# Designing a nanobody against a BrnT family toxin

The target is a bacterial BrnT family toxin: MLIEYDENKRQRTLDERGLDFAHATQLFDGIHLTAVDDRTDYGEMRYISMGYLQGRLVVCVWTYRPIDAPTHRRIISMRRANDREIKKFTAAIHR

The starting nanobody, numbered sequentially along its chain: EVQLVESGGGLVQAGGSLRLFCAASGFTVSDYWMAWLRQAPGKRREWVAYINRRGNTAYADSVRDRFTISRDNAKNTVSLQMNSLKPEDTAIYFCAALKERPSDGFIWVESFDHWGQGTQVTVSS

Co-folded model of the target and the binder:
């Protein structure tokens, strides 16, 4: 599955956090966990995944595009996992 | 008292279809986040299909375009239509419910409060 994104958001995230959406396949090709992101009431469902990007555990919010017959993951945001999330990921993988 | 009872499991050949049903009692399904999860032998329990209180749906990558979750508010049931079944779909399938949205809004396998006993689906080649 291919990666797509808003280029302005990609550049800001790279500048501010050192994380590049263009490399998101590293996360999805490695060991990762995915959940539903149900923070909004709007119709399009989003997903949250935890996985590694260049050795760092990151949290990635994304959705499918197109919804009906997806060919792409659209990356919405990416950040480093916090300590609680690292503990959760480590526990889930070793269960 | 909250109860979830799954039915509709069985043996089916690869490429076939099954429809699972989850009958809920003690609560109204449209007031809860509802899901189907599965556990294959030797594997972790995994999330399969999800429907929120507004009727929005989500699917695991391995089942999207083959499985459809539906809710029938009049019968207080949730169902899972499973098409194009593969041997790797063999598992115990569980209906699960969550009463309150988690504070971070993320619905993980561990978030669900209530579970049915499960129904076996076996897909032969």
């Amino acid at each position: 599955m291919l990666i797509e994104y808003d280029e302005n958001k990609r550049q800001r995230t790279l500048d501010e956090r050192g994380l590049d959406f263009a490399h998101a396949t590293q996360l999805f090709d490695g060991i990762h966990l995915t959940a539903v992101d149900d923070r909004t009431d709007y119709g399009e469902m989003r997903y949250i995944s935890m996985g590694y990007l260049q050795g760092r555990l990151v949290v990635c919010v994304w959705t499918y595009r197109p919804i009906d017959a997806p060919t792409h993951r659209r990356i919405i945001s990416m950040r480093r996992a916090n300590d609680r999330e690292i503990k959760k990921f480590t526990a889930a993988i070793h269960r | 008292e909250v109860q979830l009872v799954e039915s509709g499991g069985g043996l089916v050949q690869a490429g076939g279809s099954l429809r699972l049903f989850c009958a809920a009692s003690g609560f109204t399904v449209s007031d809860y986040w509802m899901a189907w999860l599965r556990q294959a032998p030797g594997k972790r329990r995994e999330w399969v299909a999800y429907i929120n209180r507004r009727g929005n749906t989500a699917y695991a990558d391995s089942v999207r375009d083959r499985f459809t979750i539906s809710r029938d508010n009049a019968k207080n049931t949730v169902s899972l239509q499973m098409n194009s079944l593969k041997p790797e779909d063999t598992a115990i399938y569980f209906c699960a419910a969550l009463k309150e949205r988690p504070s971070d809004g993320f619905i993980w396998v561990e978030s669900f409060d209530h579970w049915g006993q499960g129904t076996q689906v076996t897909v032969s080649s």

All structures here are computed, so every effect on binding is a prediction rather than a measurement.

## CDR3 and the target's strands

Round 1 makes W33R, T57I, I107D and W108M in the starting binder, the first template. On the target, W33 hydrogen-bonds to D38, T57 grazes M45, I107 pairs backbones with V36, and W108 covers L33, T34, A35, I48, M50 and K88. Per the model, binding moves upward, and this variant becomes the template.

The pose shifts. R33 and D107 form salt bridges with target D38 and K88, respectively, and M108 rests on target V36. Binder F106 now occupies a largely hydrophobic patch formed by target L33, I48, S49, M50 and V59. Charge pairing and repacking may both help, but their effects cannot be separated.

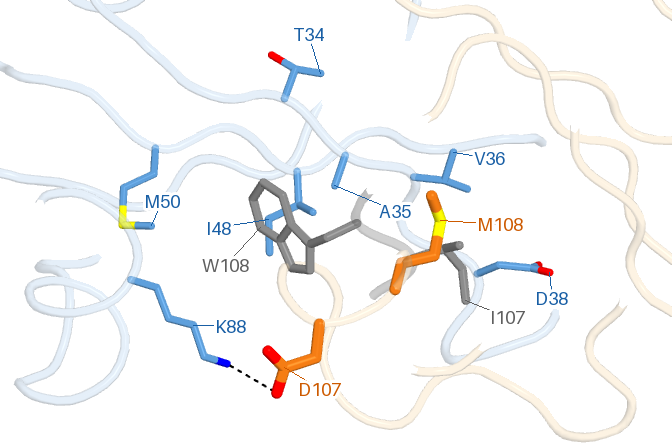
W108M and I107D near target V36, I48, M50 and K88, with old side chains gray, new ones orange and target residues blue. Dashes in these pictures mark polar contacts in a single prediction; the text counts only contacts that most of the models share.

Round 2 tries N56R, S103P, F106Y and M108W. N56 lies against target M45, S103 brushes target R39, F106 fills the patch, and M108 touches target V36. With these mutations included, the binder is expected to underperform the template.

R56 forms a salt bridge with target D41, and W108 meets target T34 and A35. Y106 hydrogen-bonds to target E85 but leaves L33 and S49, so its hydroxyl may draw the ring out of a better position.

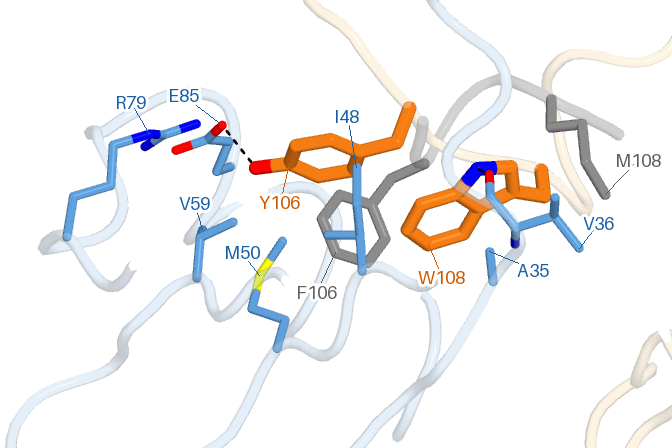
F106Y and M108W near target A35, V36, I48, M50 and E85.

## The target's loop from D38 to D41

Round 3 makes R33S and P102R. Both old residues contact target D38, the arginine through a salt bridge. The modeled complex holds together about as tightly as the template's, and the template stays.

The new side chains only skim the target, while binder N52 and R101 settle against D38. The salt bridge from position 33 therefore seems dispensable, perhaps because these neighbors compensate.

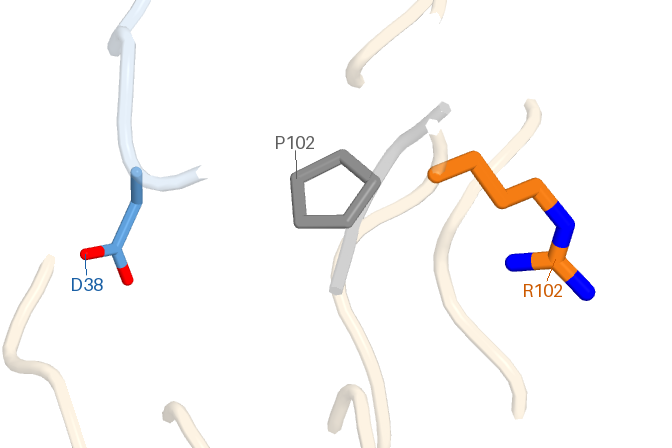
P102R beside target D38.

Round 4 introduces R54N and R101L. R54 forms a salt bridge with target D41, and R101 leans on target T40 and D41. With both made, binding is predicted to be poorer than the template's.

N54 hardly reaches D41, and L101 lies against target D38. Removing two positive charges beside an acidic loop is a plausible cause.

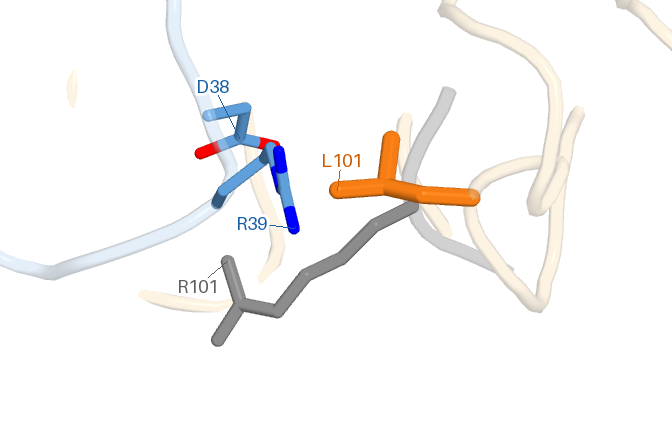
R101L near target D38 and R39, with the old binder laid onto the new pose.

Round 5 combines I57L, R101W, S103Q and D107V. On the target, I57 grazes M45 and Y47, R101 touches T40 and D41, S103 brushes R39, and D107 pairs with K88. Predicted recognition of the target is poorer than in the template.

W101 spreads over target residues 36 to 39, and V107 cannot keep the salt bridge. Binder F106 also loses target S49 and V59. The lost charge pair or the disturbed packing could outweigh what the tryptophan adds.

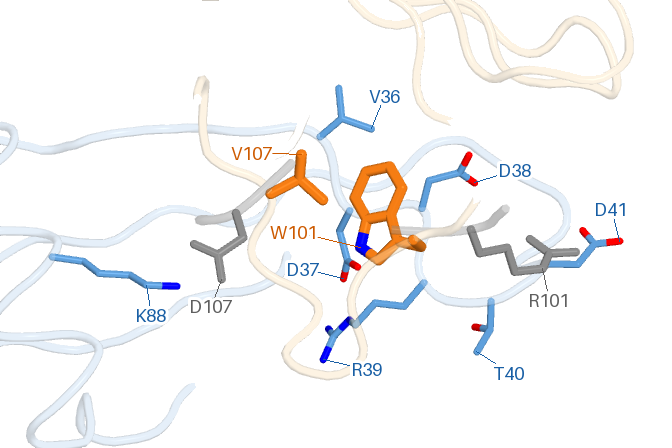
R101W and D107V near target V36 through D41, and K88.

Round 6 makes R33Y, R54H and F106T. The arginines pair with target D38 and D41, and F106 sits in the hydrophobic patch. Computed binding falls far below the template's.

No reliable pose emerges, so contacts cannot explain the result. Chemically, the variant gives up two positive charges and replaces a broad ring with a small polar side chain.

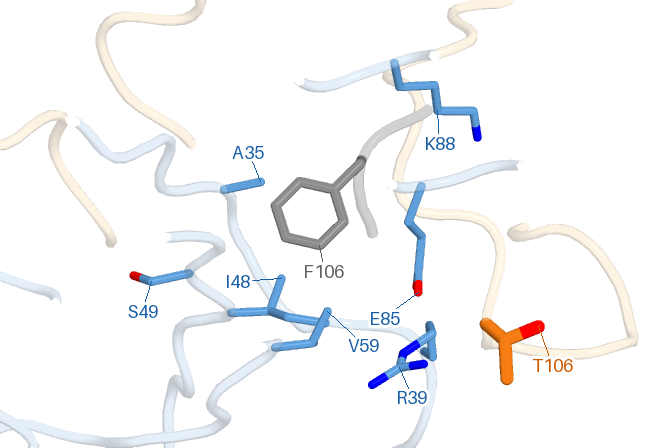
F106T near target I48, S49 and V59, with the variant laid onto the template's pose.

## CDR2 and its neighbors

Round 7 pairs N56R with Y59W. N56 rests on target M45, and Y59 lightly touches target Y47. With this pair included, the binder is predicted to outbind the template, and it takes over that role.

R56 forms a salt bridge with target D41, hydrogen-bonds to the backbone of G43 and lies along E44. W59 makes a backbone hydrogen bond to target Y47, while binder D107 switches from target K88 to R95. Arginine's reach and charge appear to suit this acidic loop, which suggests that its companions caused the decline in round 2.

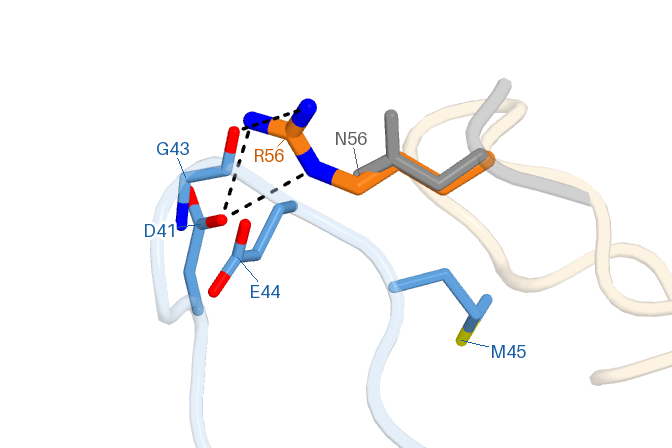
N56R among target D41, G43, E44 and M45.

Round 8 tries Y50F, N52Y, W59M and R101Y. Binder Y50 and N52 both hydrogen-bond to target D38, W59 bonds to target Y47, and R101 lies on target D38 and R39. The complex is predicted to be far weaker than the template's.

Its pose is too uncertain to interpret. Y50F necessarily removes a hydrogen-bonding hydroxyl, and a bulky tyrosine at 52 may crowd the same site.

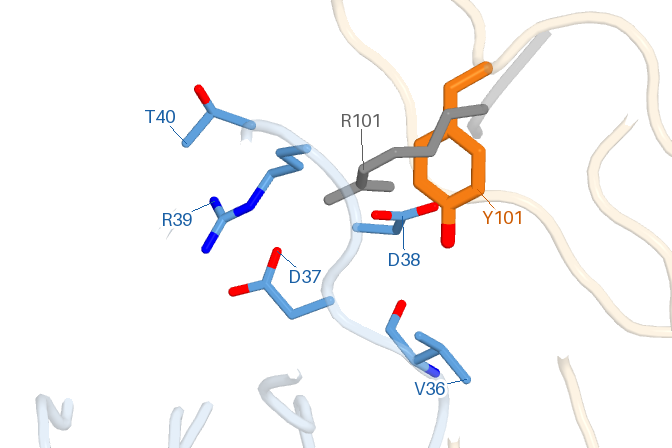
R101Y near target V36 through T40, with the variant laid onto the template's pose.

Round 9 makes W59Y and R101K, replacing the same partners of target Y47 and of target D38 and R39. Binding is expected to be comparable, and the template is kept.

Y59 only brushes Y47, and K101 has no lasting contact. Since restoring tyrosine costs little here, R56 is the likelier source of the gain in round 7.

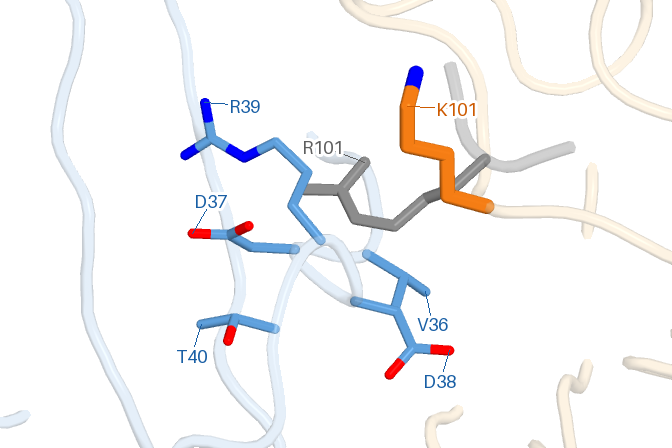
R101K near target V36 through T40.

Round 10 introduces R54K, S103P and D113E. R54 pairs with target D41, while S103 and D113 have no stable partners on the target. Modeled recognition improves over the template, and all three mutations are carried forward.

K54 keeps the salt bridge, P103 meets target V36, and E113 makes no lasting contact. Binder P102 gains target R39, and D107 returns to target K88. Proline restricts the backbone and may steady CDR3, although it also appears in the weaker variant of round 2 and is never tested alone.

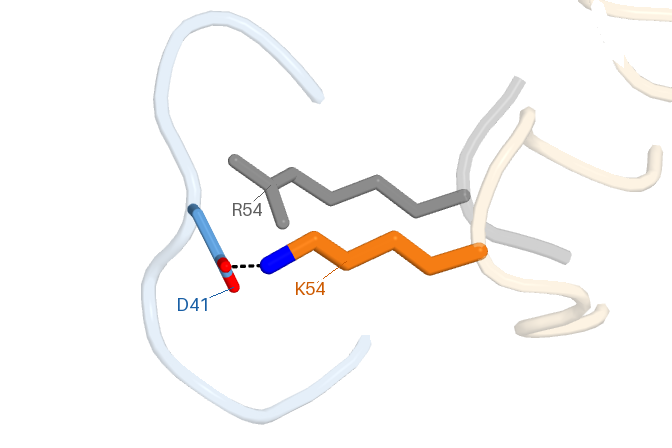
R54K beside target D41.

Round 11 makes R33N and W59M. R33 pairs with target D38, and W59 bonds through its backbone to target Y47. The predicted complex is about as tight as the template's, so neither mutation is kept.

N33 scarcely reaches D38, again suggesting that this salt bridge is optional. M59 preserves the bond to Y47, which makes sense for an interaction made by main-chain atoms.

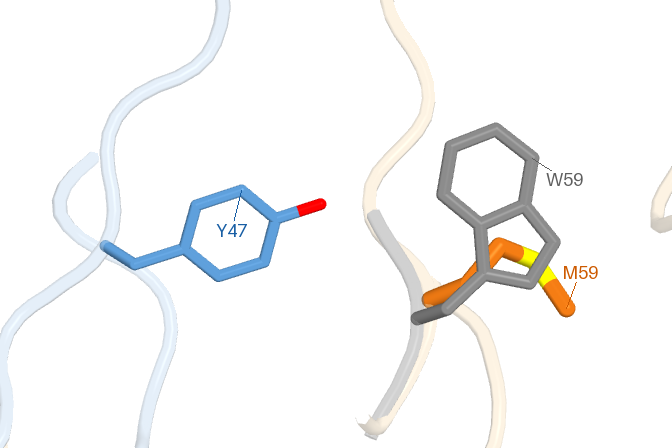
W59M beside target Y47.

Round 12 combines R56M, M108F and E110D. R56 and E110 form salt bridges with target D41 and K88, and M108 covers target A35 and V36. If these mutations are made, binding is expected to be poorer than the template's.

M56 still lies along target G43 and E44, and F108 touches the same residues as before, but both salt bridges disappear. Methionine has no charge, and aspartate, one carbon shorter than glutamate, may fall short of K88.

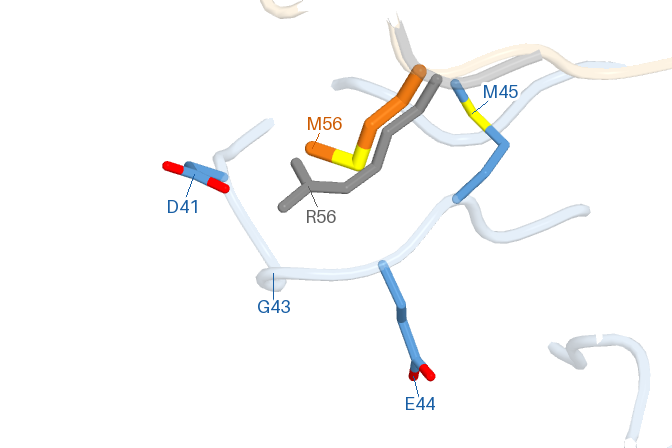
R56M among target D41, G43, E44 and M45.

## The hydrophobic patch and its surroundings

Round 13 makes W59Y, F106R and D107V. W59 bonds to target Y47, F106 fills the patch, and D107 pairs with target K88. Predicted recognition is far poorer than in the template.

The pose shifts, and V107 pairs backbones with target V36. R106 finds a salt bridge with target E85, but it approaches the positive R79 and keeps only I48 from the patch. One new charge pair probably cannot repay the lost hydrophobic packing.

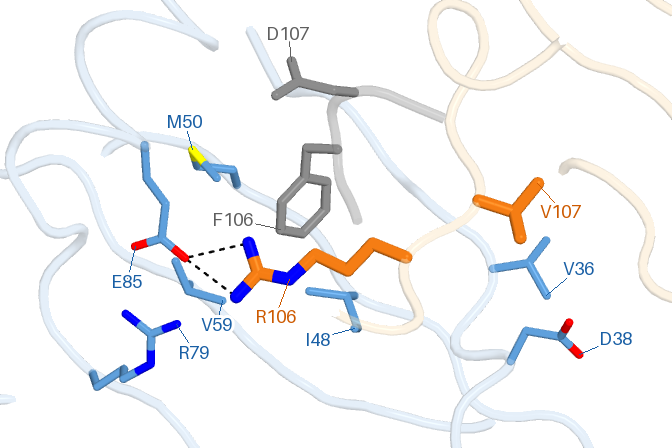
F106R and D107V near target V36, I48, R79 and E85, with the old binder laid onto the new pose.

Round 14 tries N52Y, A58V, F106W and D107E. On the target, N52 hydrogen-bonds to D38, A58 sits against M45 and Y47, F106 covers the patch, and D107 pairs with K88. Binding is predicted to be much poorer than the template's.

The model gives no dependable pose to explain this. Every mutation enlarges a contacting side chain, so crowding is one possibility.

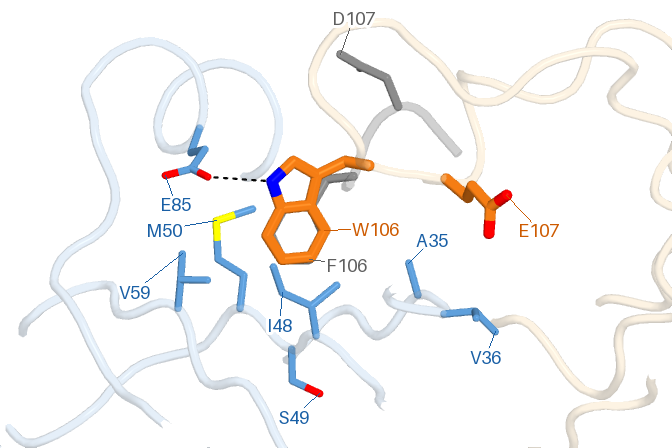
F106W and D107E near target V36, I48, M50 and V59.

Round 15 introduces Y50M, R56S and F106I. Binder Y50 hydrogen-bonds to target D38 and touches V36 and M45, R56 pairs with target D41, and F106 occupies the patch. Computed recognition is far poorer than in the template.

The methionine loses the hydrogen bond, and the serine loses the salt bridge. I106 keeps target M50 but otherwise meets target E85, K88 and F89. Hydrophobicity alone may be insufficient at 106, though all three losses could contribute.

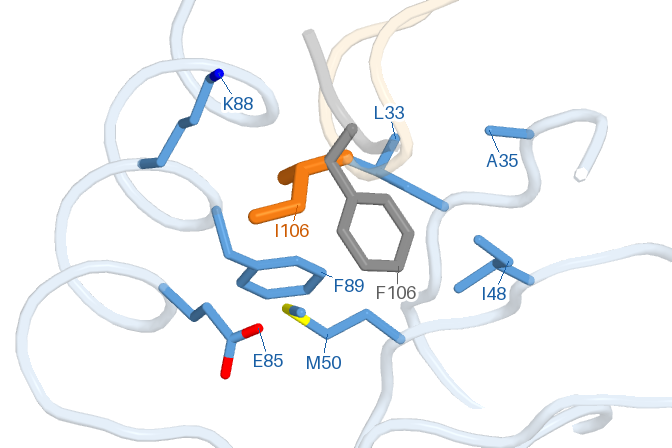
F106I near target L33, I48, M50, E85, K88 and F89.

Round 16 makes N52S, P102Q and E110Y. N52 hydrogen-bonds to target D38, P102 rests on target D38 and R39, and E110 pairs with target K88. Per the model, binding drops steeply relative to the template.

Q102 hydrogen-bonds to the target backbone at V36, D38 and R39. However, S52 hardly reaches D38, and neither binder position 107 nor 110 now pairs with K88. The new bonds apparently fail to offset these losses.

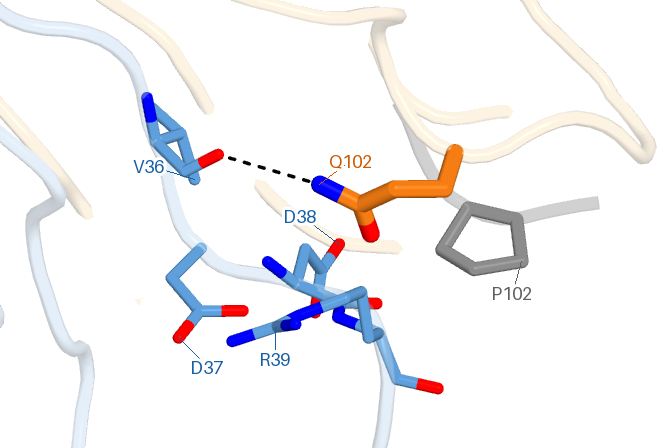
P102Q near target V36 through R39.

Round 17 combines K54R, W59Y, F106R and M108W. On the target, K54 pairs with D41, W59 bonds to Y47, F106 fills the patch, and M108 covers A35 and V36. With these included, the binder is expected to underperform the template by a wide margin.

R54 and W108 keep their positions' contacts, while Y59 only skims Y47. R106 again pairs with target E85 near R79 and abandons most of the patch, making it the likeliest cause.

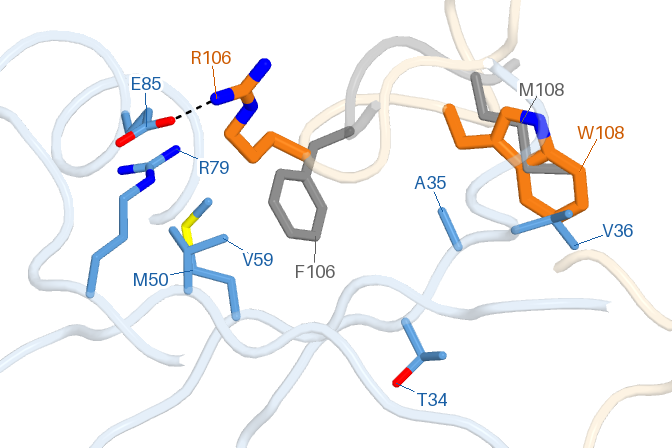
F106R and M108W near target A35, V36, M50, R79 and E85.

## The whole interface

The best design is the template from round 10: EVQLVESGGGLVQAGGSLRLFCAASGFTVSDYRMAWLRQAPGKRREWVAYINRKGRIAWADSVRDRFTISRDNAKNTVSLQMNSLKPEDTAIYFCAALKERPPDGFDMVESFEHWGQGTQVTVSS

It carries W33R, R54K, N56R, T57I, Y59W, S103P, I107D, W108M and D113E, and is predicted to bind far better than the starting nanobody.

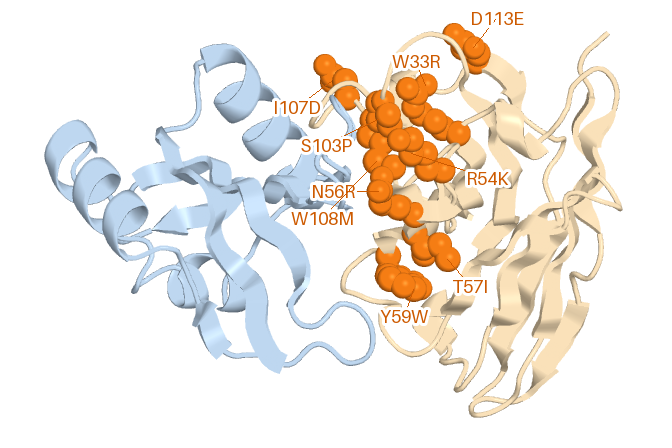
The final complex, with the target pale blue, the binder pale orange and side chains that differ from the start as orange spheres.

The predictions favor phenylalanine at binder position 106, against target L33, I48, S49, M50 and V59. Every variant that replaces it fares worse, although each carries other mutations too. Nearby, they favor acidic D107 and E110 facing target K88, with binder W47, P103 and M108 providing nonpolar packing around target V36.

Along the acidic loop, they favor hydrogen bonds from binder Y50 and N52 to target D38, and long, positive side chains at 54 and 56 for target D41. Binder positions 33 and 59 appear more tolerant. The changes to avoid, by these predictions, are adding charge or altering size at 106, disturbing the donors at 50 and 52, and removing the charged partners of target D41 and K88.